The target is a DUF3231 family protein from Bacillaceae.

Target sequence: MKRYNHNVELTSAEMANLWTQYINDSMSVCFLTHSVKVAKDKDMKEVLEFALRIAEDHIEKITHFFEQENIPIPKGFTVEEDVNLEAPALFTDTFMMVYMHVMTLLGLTGYAGAVATSTRADQIFYLCNVIRKRWSYIDELLM

Starting minibinder sequence: MSIIEIFREAARHYIETARSYGMTPEDYNFRLFLGGLEQLAEAYAFLYMDPEEAEELYREVEEILAEVERELS

Predicted structure:
């Protein structure tokens, strides 16, 4: 894939979008790491693991953007500080199914708004790719 | 089952599990429980509710969370 050349600074909206995505994804990593560990249903575990990989990939890409721009990486949430991994499941299976569905749909609206407020080509390309991946993930959740 | 009923079921599950294992809210990821429940309420309200319905949902969530804290104090 061809890397987009960027010769302008991130706008305030673009920075806010990356910051929001990072914070949300760091929380998702904490929540999903515990949820994967405690999930008993194999199909549910596979869905949770897929969501976890997506969140981890997003953090990695957002971190890369922050490093390129010499912006300090936000602390966010960490598994080490914010999670007791040995605790039992937090939520019922019913709650988890609704949570996964609703949060995926909300995420799509957020990324669409971020695209609409972005001017830099690499940001637009990144955000469009995130939307595409989430769209294919929705098909797996609609069971 | 309504979204409010799902939240109440989750809270009952949380309280019962904490008691069964002898755990405090700190031991049983209460900050993640609170965060997850509030996060879902806000997302659900944004997607599906008008402002009046959303306000009612938020009040119910606050009551549920206060109950969890009281039951485990």
């Amino acid at each position: 894939m061809k890397r987009y050349n960027h010769n302008v600074e991130l706008t305030s909206a673009e920075m806010a979008n990356l910051w929001t995505q990072y914070i949300n994804d760091s929380m998702s990593v904490c929540f999903l790491t515990h949820s994967v560990k405690v999930a008993k249903d194999k199909d549910m575990k596979e869905v949770l693991e897929f969501a976890l990989r997506i969140a981890e990939d997003h953090i990695e890409k957002i971190t890369h953007f922050f490093e390129q721009e010499n912006i300090p990486i936000p602390k966010g949430f960490t598994v080490e500080e914010d999670v007791n991994l040995e605790a039992p499941a937090l939520f019922t299976d019913t709650f988890m199914m609704v949570y996964m569905h609703v949060m995926t749909l909300l995420g799509l609206t957020g990324y669409a708004g971020a695209v609409a407020t972005s001017t830099r080509a690499d940001q637009i390309f990144y955000l469009c790719n995130v939307i595409r991946k989430r769209w294919s993930y929705i098909d797996e959740l609609l069971m | 089952m309504s979204i409010i009923e799902i939240f109440r079921e989750a809270a009952r599950h949380y309280i019962e599990t904490a008691r069964s294992y002898g755990m405090t809210p700190e031991d049983y990821n209460f900050r993640l429980f609170l965060g997850g429940l509030e996060q879902l309420a806000e997302a659900y309200a944004f997607l599906y509710m008008d402002p009046e319905e959303a306000e009612e949902l938020y009040r119910e969530v606050e009551e549920i969370l206060a109950e969890v804290e009281r039951e485990l104090s």

All structures here are computer models, so every effect on binding is a prediction rather than a measurement.

## Design 1

The starting binder is the first parent, the best design so far. Its E9 touches target T92, N29 hydrogen-bonds to the target's N84 backbone, L32 contacts target M27, C30 and V83, and Q39 hydrogen-bonds to target Y99. What do E9Y, N29I, L32I and Q39W do together?

Result: Predicted binding is reduced, and the parent stays. Y9 still meets T92, I29 reaches target H34, L90 and F91, I32 shifts to F31, and W39 lies against M103 and L106. The new nonpolar contacts may not repay the lost hydrogen bonds.

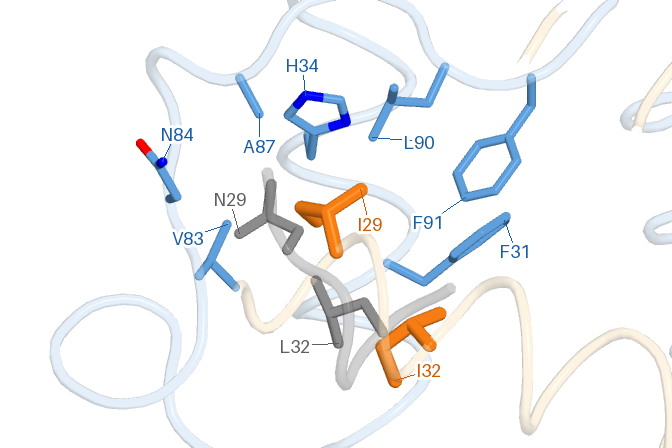
N29I and L32I near target F31, H34, L90 and F91, with old side chains gray, new ones orange and target residues blue. Only one of the repeated predictions is pictured each time, with dashes for its possible hydrogen bonds; only those that persist from model to model count as bonds in the text.

## Design 2

Binder L32 meets target M27, C30 and V83, F33 meets F91, G36 skims F91, F95 and Y99, and L40 lies against F95, V98, Y99 and V102. How does the combination L32K, F33M, G36I and L40M fare?

Result: Predicted binding is essentially unchanged, so the edits are dropped. Both methionines keep their predecessors' partners, K32 moves to target F77, and I36 fills space among the target's aromatic rings. Binder Q39 loses its bond to Y99, so gains and losses may cancel.

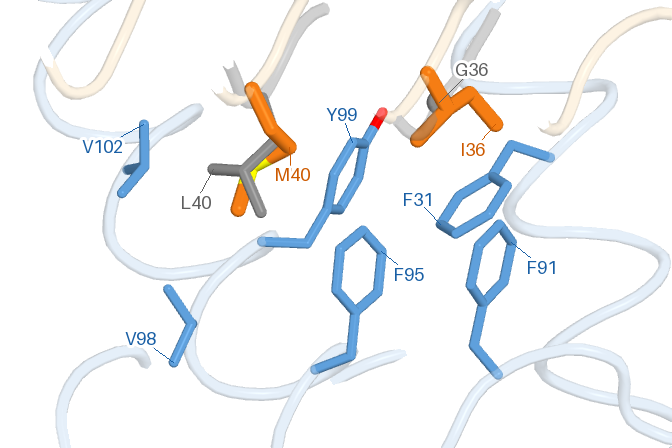
L40M and G36I beside target F31, F91, F95 and Y99.

## Design 3

Binder Y28 lies along the target loop from A87 to L90 and hydrogen-bonds to the A89 backbone. What happens with Y28K?

Result: Predicted binding is improved, and this becomes the parent. K28 hydrogen-bonds to the target's E80 backbone and contacts E81, D82 and V83. A positive side chain plausibly suits this acidic stretch. Binder H13 and T17 also gain contact with target L90.

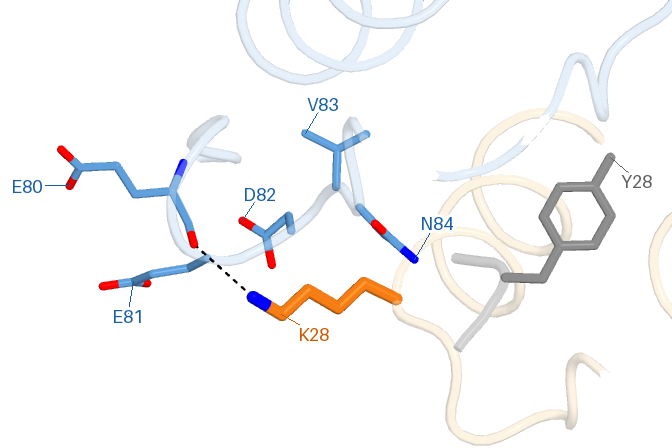
Y28K near target E80 to N84, with the old binder overlaid on the new pose.

## Design 4

Binder I6, in the first helix, rests against target T94. What is the effect of I6D?

Result: Predicted binding is sharply reduced, and the edit is discarded. D6 sits against target F95, where a carboxylate probably gives up water without finding a charged partner. Binder H13, Y14 and T17 also lose contacts with target L90 or F91.

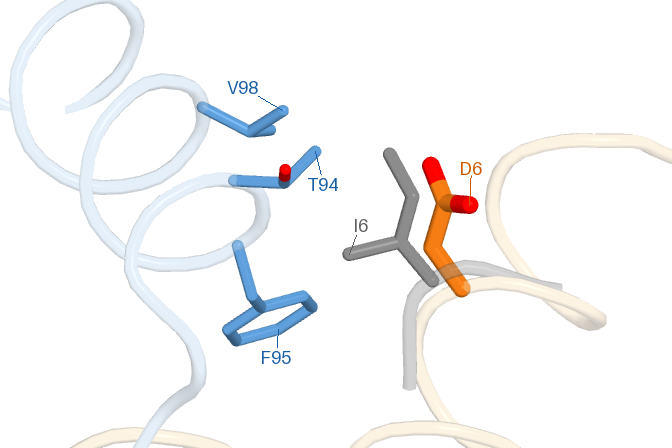
I6D beside target T94, F95 and V98.

## Design 5

Binder Y21 touches P88 in the target's loop. Does Y21N make a difference?

Result: The edit leaves predicted binding about the same and is not kept. N21 still reaches P88, which suggests that this contact does not require an aromatic ring.

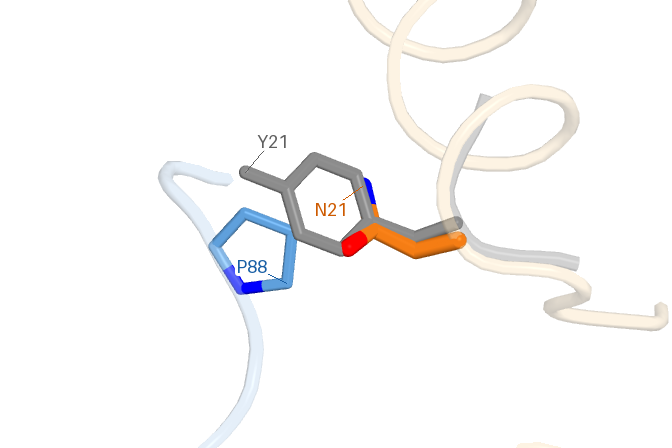
Y21N next to target P88.

## Design 6

Binder D27 hydrogen-bonds to target N84. In the binder's second helix, A43 touches target L106, L47 touches L105, and Y48 grazes H101 and L105. What comes of D27W, A43E, L47Y and Y48S?

Result: Predicted binding is greatly reduced, so the parent stands. W27 and S48 have no lasting partner, Y47 hydrogen-bonds to target T109, and E43 lies against V102 and L106. A charge on that hydrophobic surface is one possible cost, and the lost N84 bond is another.

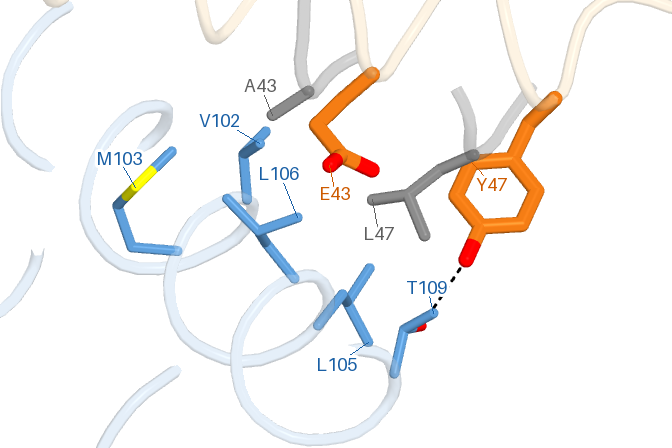
L47Y and A43E along target V102, L105, L106 and T109.

## Design 7

Binder Y21 touches target P88, M23 touches P88 and L90, and L40 meets F95, V98, Y99 and V102. Where do Y21F, M23L and L40F lead?

Result: There is no real change in predicted binding, and the parent is retained. Each new residue keeps the old partners, so these sites seem to accept other sizeable hydrophobic side chains.

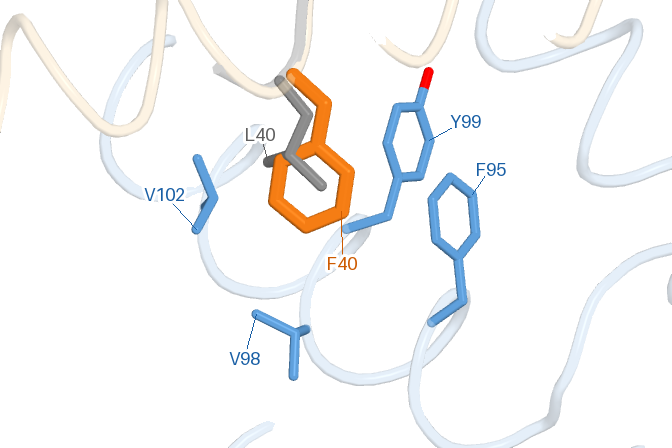
L40F against target F95, V98, Y99 and V102.

## Design 8

Binder H13 hydrogen-bonds to the target's A89 backbone and touches L90 and T92. Binder G35 only brushes target M27, while F46 meets L106. How do H13F, G35N and F46Y compare with the parent?

Result: Together they improve predicted binding, and all three carry forward. F13 spreads over target A89 to T92, N35 contacts M27 and F77, and Y46 stays on L106. Broader packing may outweigh the lost hydrogen bond, though no single edit can be credited.

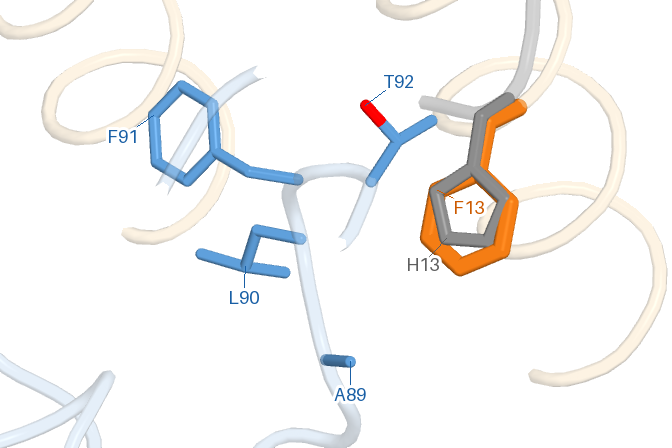
H13F beside target A89, L90, F91 and T92.

## Design 9

Binder F33 lies against target F91. What does F33V do?

Result: Predicted binding is reduced, and F33 stays. V33 touches target L90 and F91, but a short, branched side chain probably replaces ring-to-ring packing poorly. Binder Q39 also loses a hydrogen bond to the target's N24 backbone.

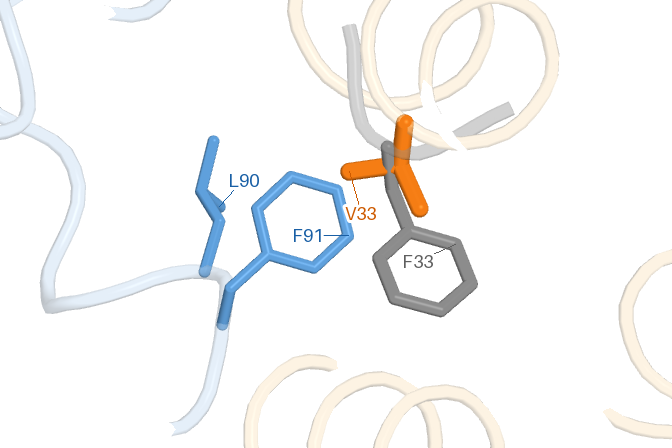
F33V near target L90 and F91.

## Design 10

Binder F13 covers target A89 to T92, L32 meets M27, C30, H34 and L90, and F33 meets F91. Binder Q39 hydrogen-bonds to target S28, Y99 and the N24 backbone. What follows from F13H, L32R, F33W and Q39F?

Result: This set reduces predicted binding and is set aside. H13 and W33 bond to the target loop's backbone, but R32 makes only glancing contact and F39 keeps just M103. Losing the leucine's packing and the glutamine's hydrogen bonds may outweigh the gains.

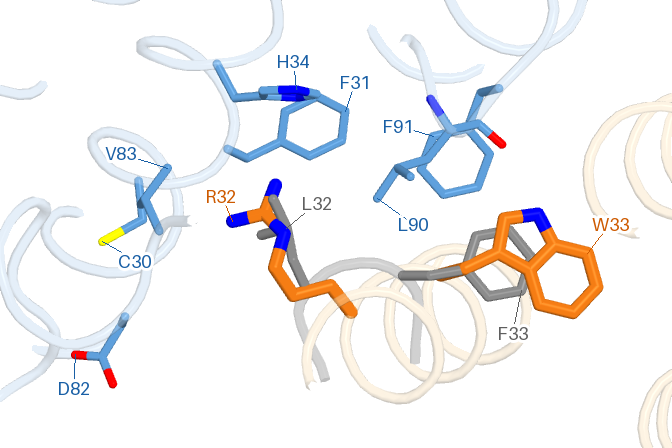
L32R and F33W among target C30, H34, L90 and F91.

## Design 11

The parent's F33 still has target F91 as its partner. How does F33M fare alone?

Result: Predicted binding is reduced, so the edit is not adopted. M33 touches F91, but binder L32 loses target H34 and L90, and Q39 loses its N24 bond. A flexible chain may brace this region less well than a rigid ring.

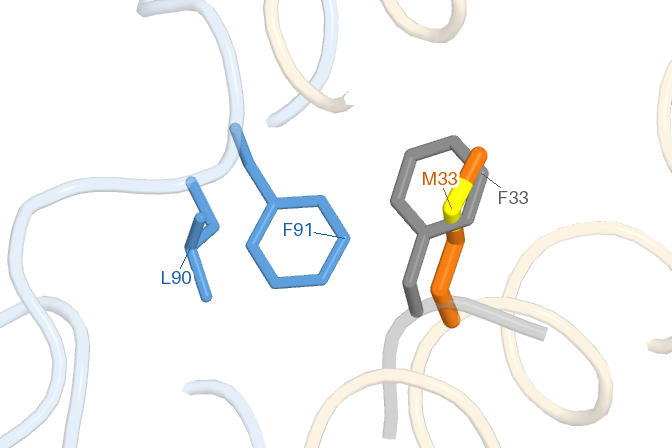
F33M beside target L90 and F91.

## Design 12

Binder A10 touches target F95, F13 covers A89 to T92, and Y21 meets P88. Binder K28 now hydrogen-bonds to the target's E81 backbone and contacts D82 to N84. What do A10P, F13Y, Y21F and K28A bring?

Result: They bring reduced predicted binding, and the parent remains. Y13 bonds to the A89 backbone and F21 keeps P88, but A28 lacks the lysine's charge and hydrogen bond. P10 still meets F95, yet binder I6 and F7 lose it, perhaps because proline distorts their helix.

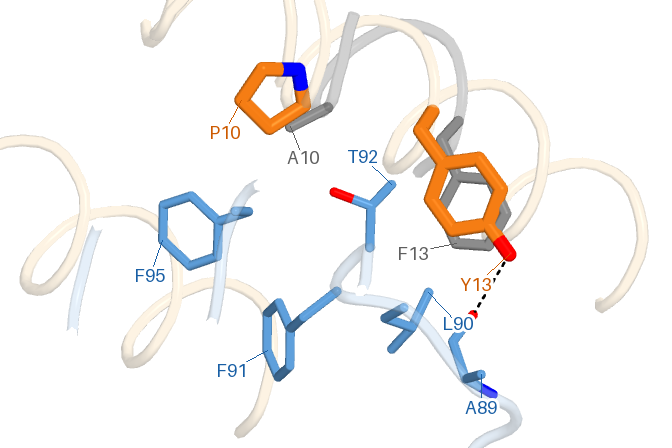
F13Y and A10P near target A89 to T92 and F95.

## Design 13

Binder M1 grazes target L141, L32 meets M27, C30, H34 and L90, and A43 lightly touches V102, M103 and L106. What happens with M1F, L32I and A43S?

Result: Predicted binding is strongly reduced, and none is kept. F1 finds no stable partner, I32 touches only target V83 and L90, and S43 brings a hydroxyl against M103 and L106. Binder Q39 loses its bonds to N24 and S28, so the cost may extend beyond the edited sites.

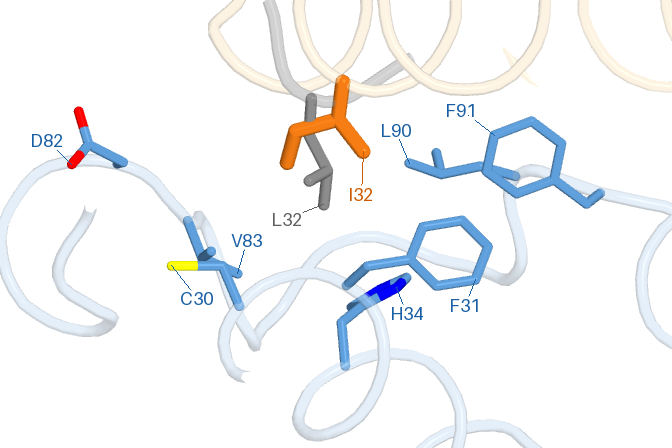
L32I among target C30, H34, V83 and L90.

## Design 14

F33Y adds a hydroxyl to the binder ring that contacts target F91. What is its effect?

Result: Predicted binding is reduced, so phenylalanine remains. Y33 touches target L90 and F91, while binder Q39 loses its bonds to N24 and S28. With valine and methionine also falling short as single edits, the site appears to prefer phenylalanine's particular shape and nonpolar character.

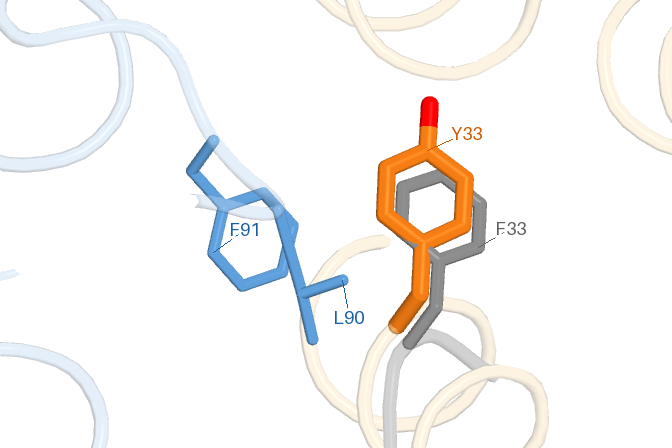
F33Y next to target L90 and F91.

## Design 15

Binder F7 touches target F95, F33 touches F91, L40 meets F95, V98, Y99 and V102, and A43 skims V102, M103 and L106. How do F7G, F33H, L40V and A43V turn out?

Result: The reduction in predicted binding is large, and the parent is kept. G7 loses steady contact, V40 no longer reaches V98 or V102, and the more polar H33 sits among target F31, L90 and F91. V43 contacts V102 and L106, but the hydrophobic core is probably thinner overall.

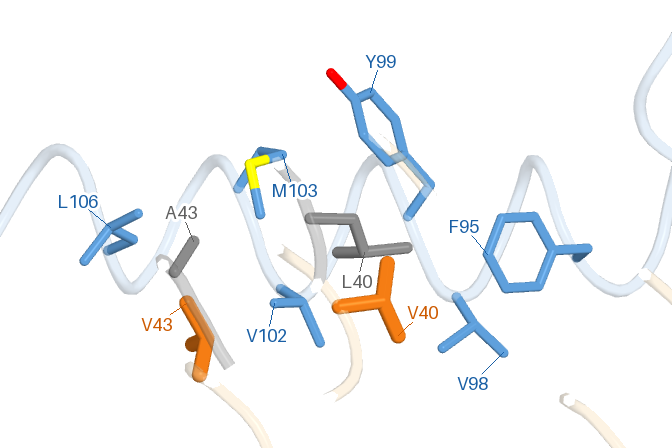
L40V and A43V along target F95, V98, Y99, V102 and L106.

## Design 16

Binder K28 bonds to the target's E81 backbone and contacts D82 to N84, N35 touches M27 and F77, and Y46 meets L106. What do K28Y, N35G and Y46E do?

Result: Predicted binding is much reduced, and the edits are dropped. Y28 touches E81 and D82 without the hydrogen bond, G35 hardly reaches M27, and E46 puts a charge against L106. Binder R31 gains a salt bridge to target D82, which apparently cannot compensate. Design 3 makes the loss of lysine a likely contributor.

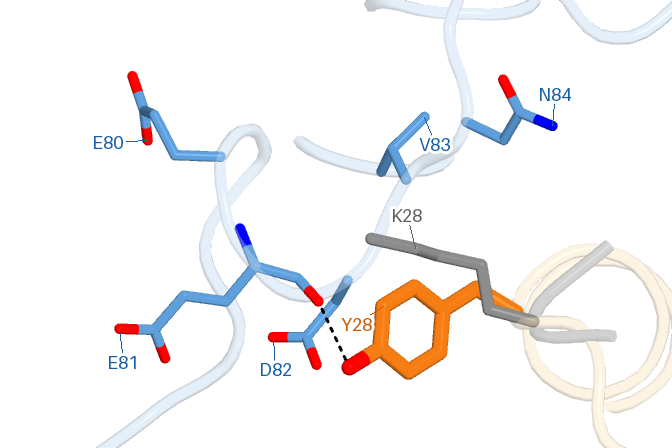
K28Y beside target E80 to N84.

## Design 17

Binder I6 touches target T94, F95 and L141, F13 covers A89 to T92, N35 meets M27 and F77, and G36 skims M27, F91, F95 and Y99. What is the outcome of I6V, F13S, N35G and G36A?

Result: Predicted binding is improved, making this the new parent. V6 contacts target T94, F95 and V98, and A36 nestles among F31, F91 and F95, while S13 and G35 make only faint contact. A snugger fit or alanine's preference for helices may help, but the edits are not separated. Neither F13 nor N35 appears essential.

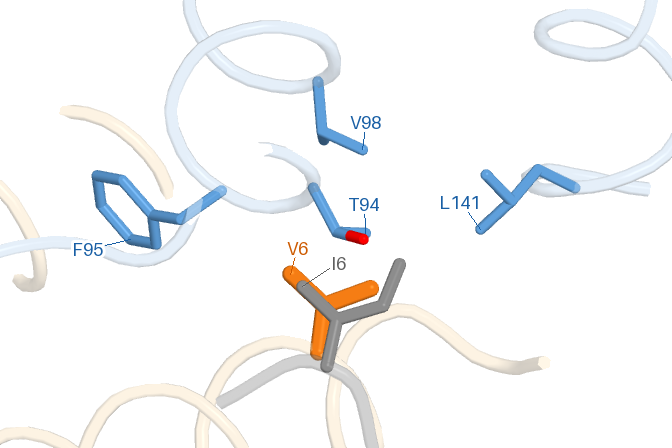
I6V near target T94, F95, V98 and L141.

## Design 18

Binder L32 now lies against target C30, H34 and F91. What does L32T change?

Result: It reduces predicted binding and is not kept. T32 touches target M27 and hydrogen-bonds to the D82 backbone, but gives up the leucine's partners, and binder K28 loses its bond to E81. The new polar contact probably cannot replace that packing.

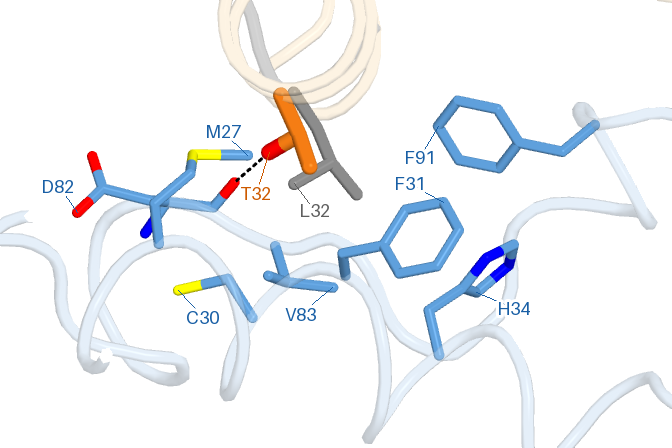
L32T among target M27, C30, H34, D82 and F91.

## What this target wants

Design 17 is the best overall, with predicted binding greatly improved over the start and a confidently modeled interface. Its net edits are I6V, H13S, Y28K, G36A and F46Y.

Final sequence: MSIIEVFREAARSYIETARSYGMTPEDKNFRLFLGALEQLAEAYAYLYMDPEEAEELYREVEEILAEVERELS

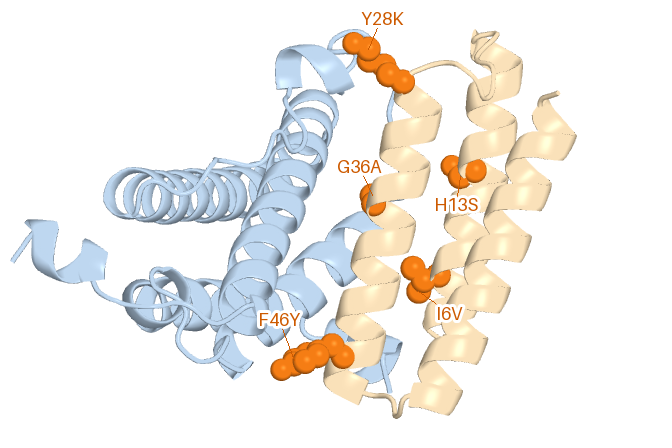
The final complex, with the target pale blue, the binder pale orange and side chains that differ from the start as orange spheres.

The predictions favor a hydrophobic core around target F91, F95, V98, Y99 and V102. Binder V6, F7, A10, A36, L37 and L40 surround F95, and F33 meets F91. Phenylalanine is preferred at 33 and leucine at 32, while 40 appears to accept leucine, methionine or phenylalanine. Binder Y46 and L47 extend the packing to target L106.

Around this core, the models favor lysine at binder position 28, facing the target's acidic E80 to D82 stretch. They also retain Q39, which hydrogen-bonds to target N24, S28 and Y99, although it was never edited alone. Binder positions 13, 21 and 35 look more permissive.

The predictions argue most clearly against aspartate at binder position 6, threonine at 32, and valine, methionine or tyrosine at 33. Combined edits also suggest avoiding acidic residues against target L106, proline within the binder's first helix, and smaller side chains at 7 and 40.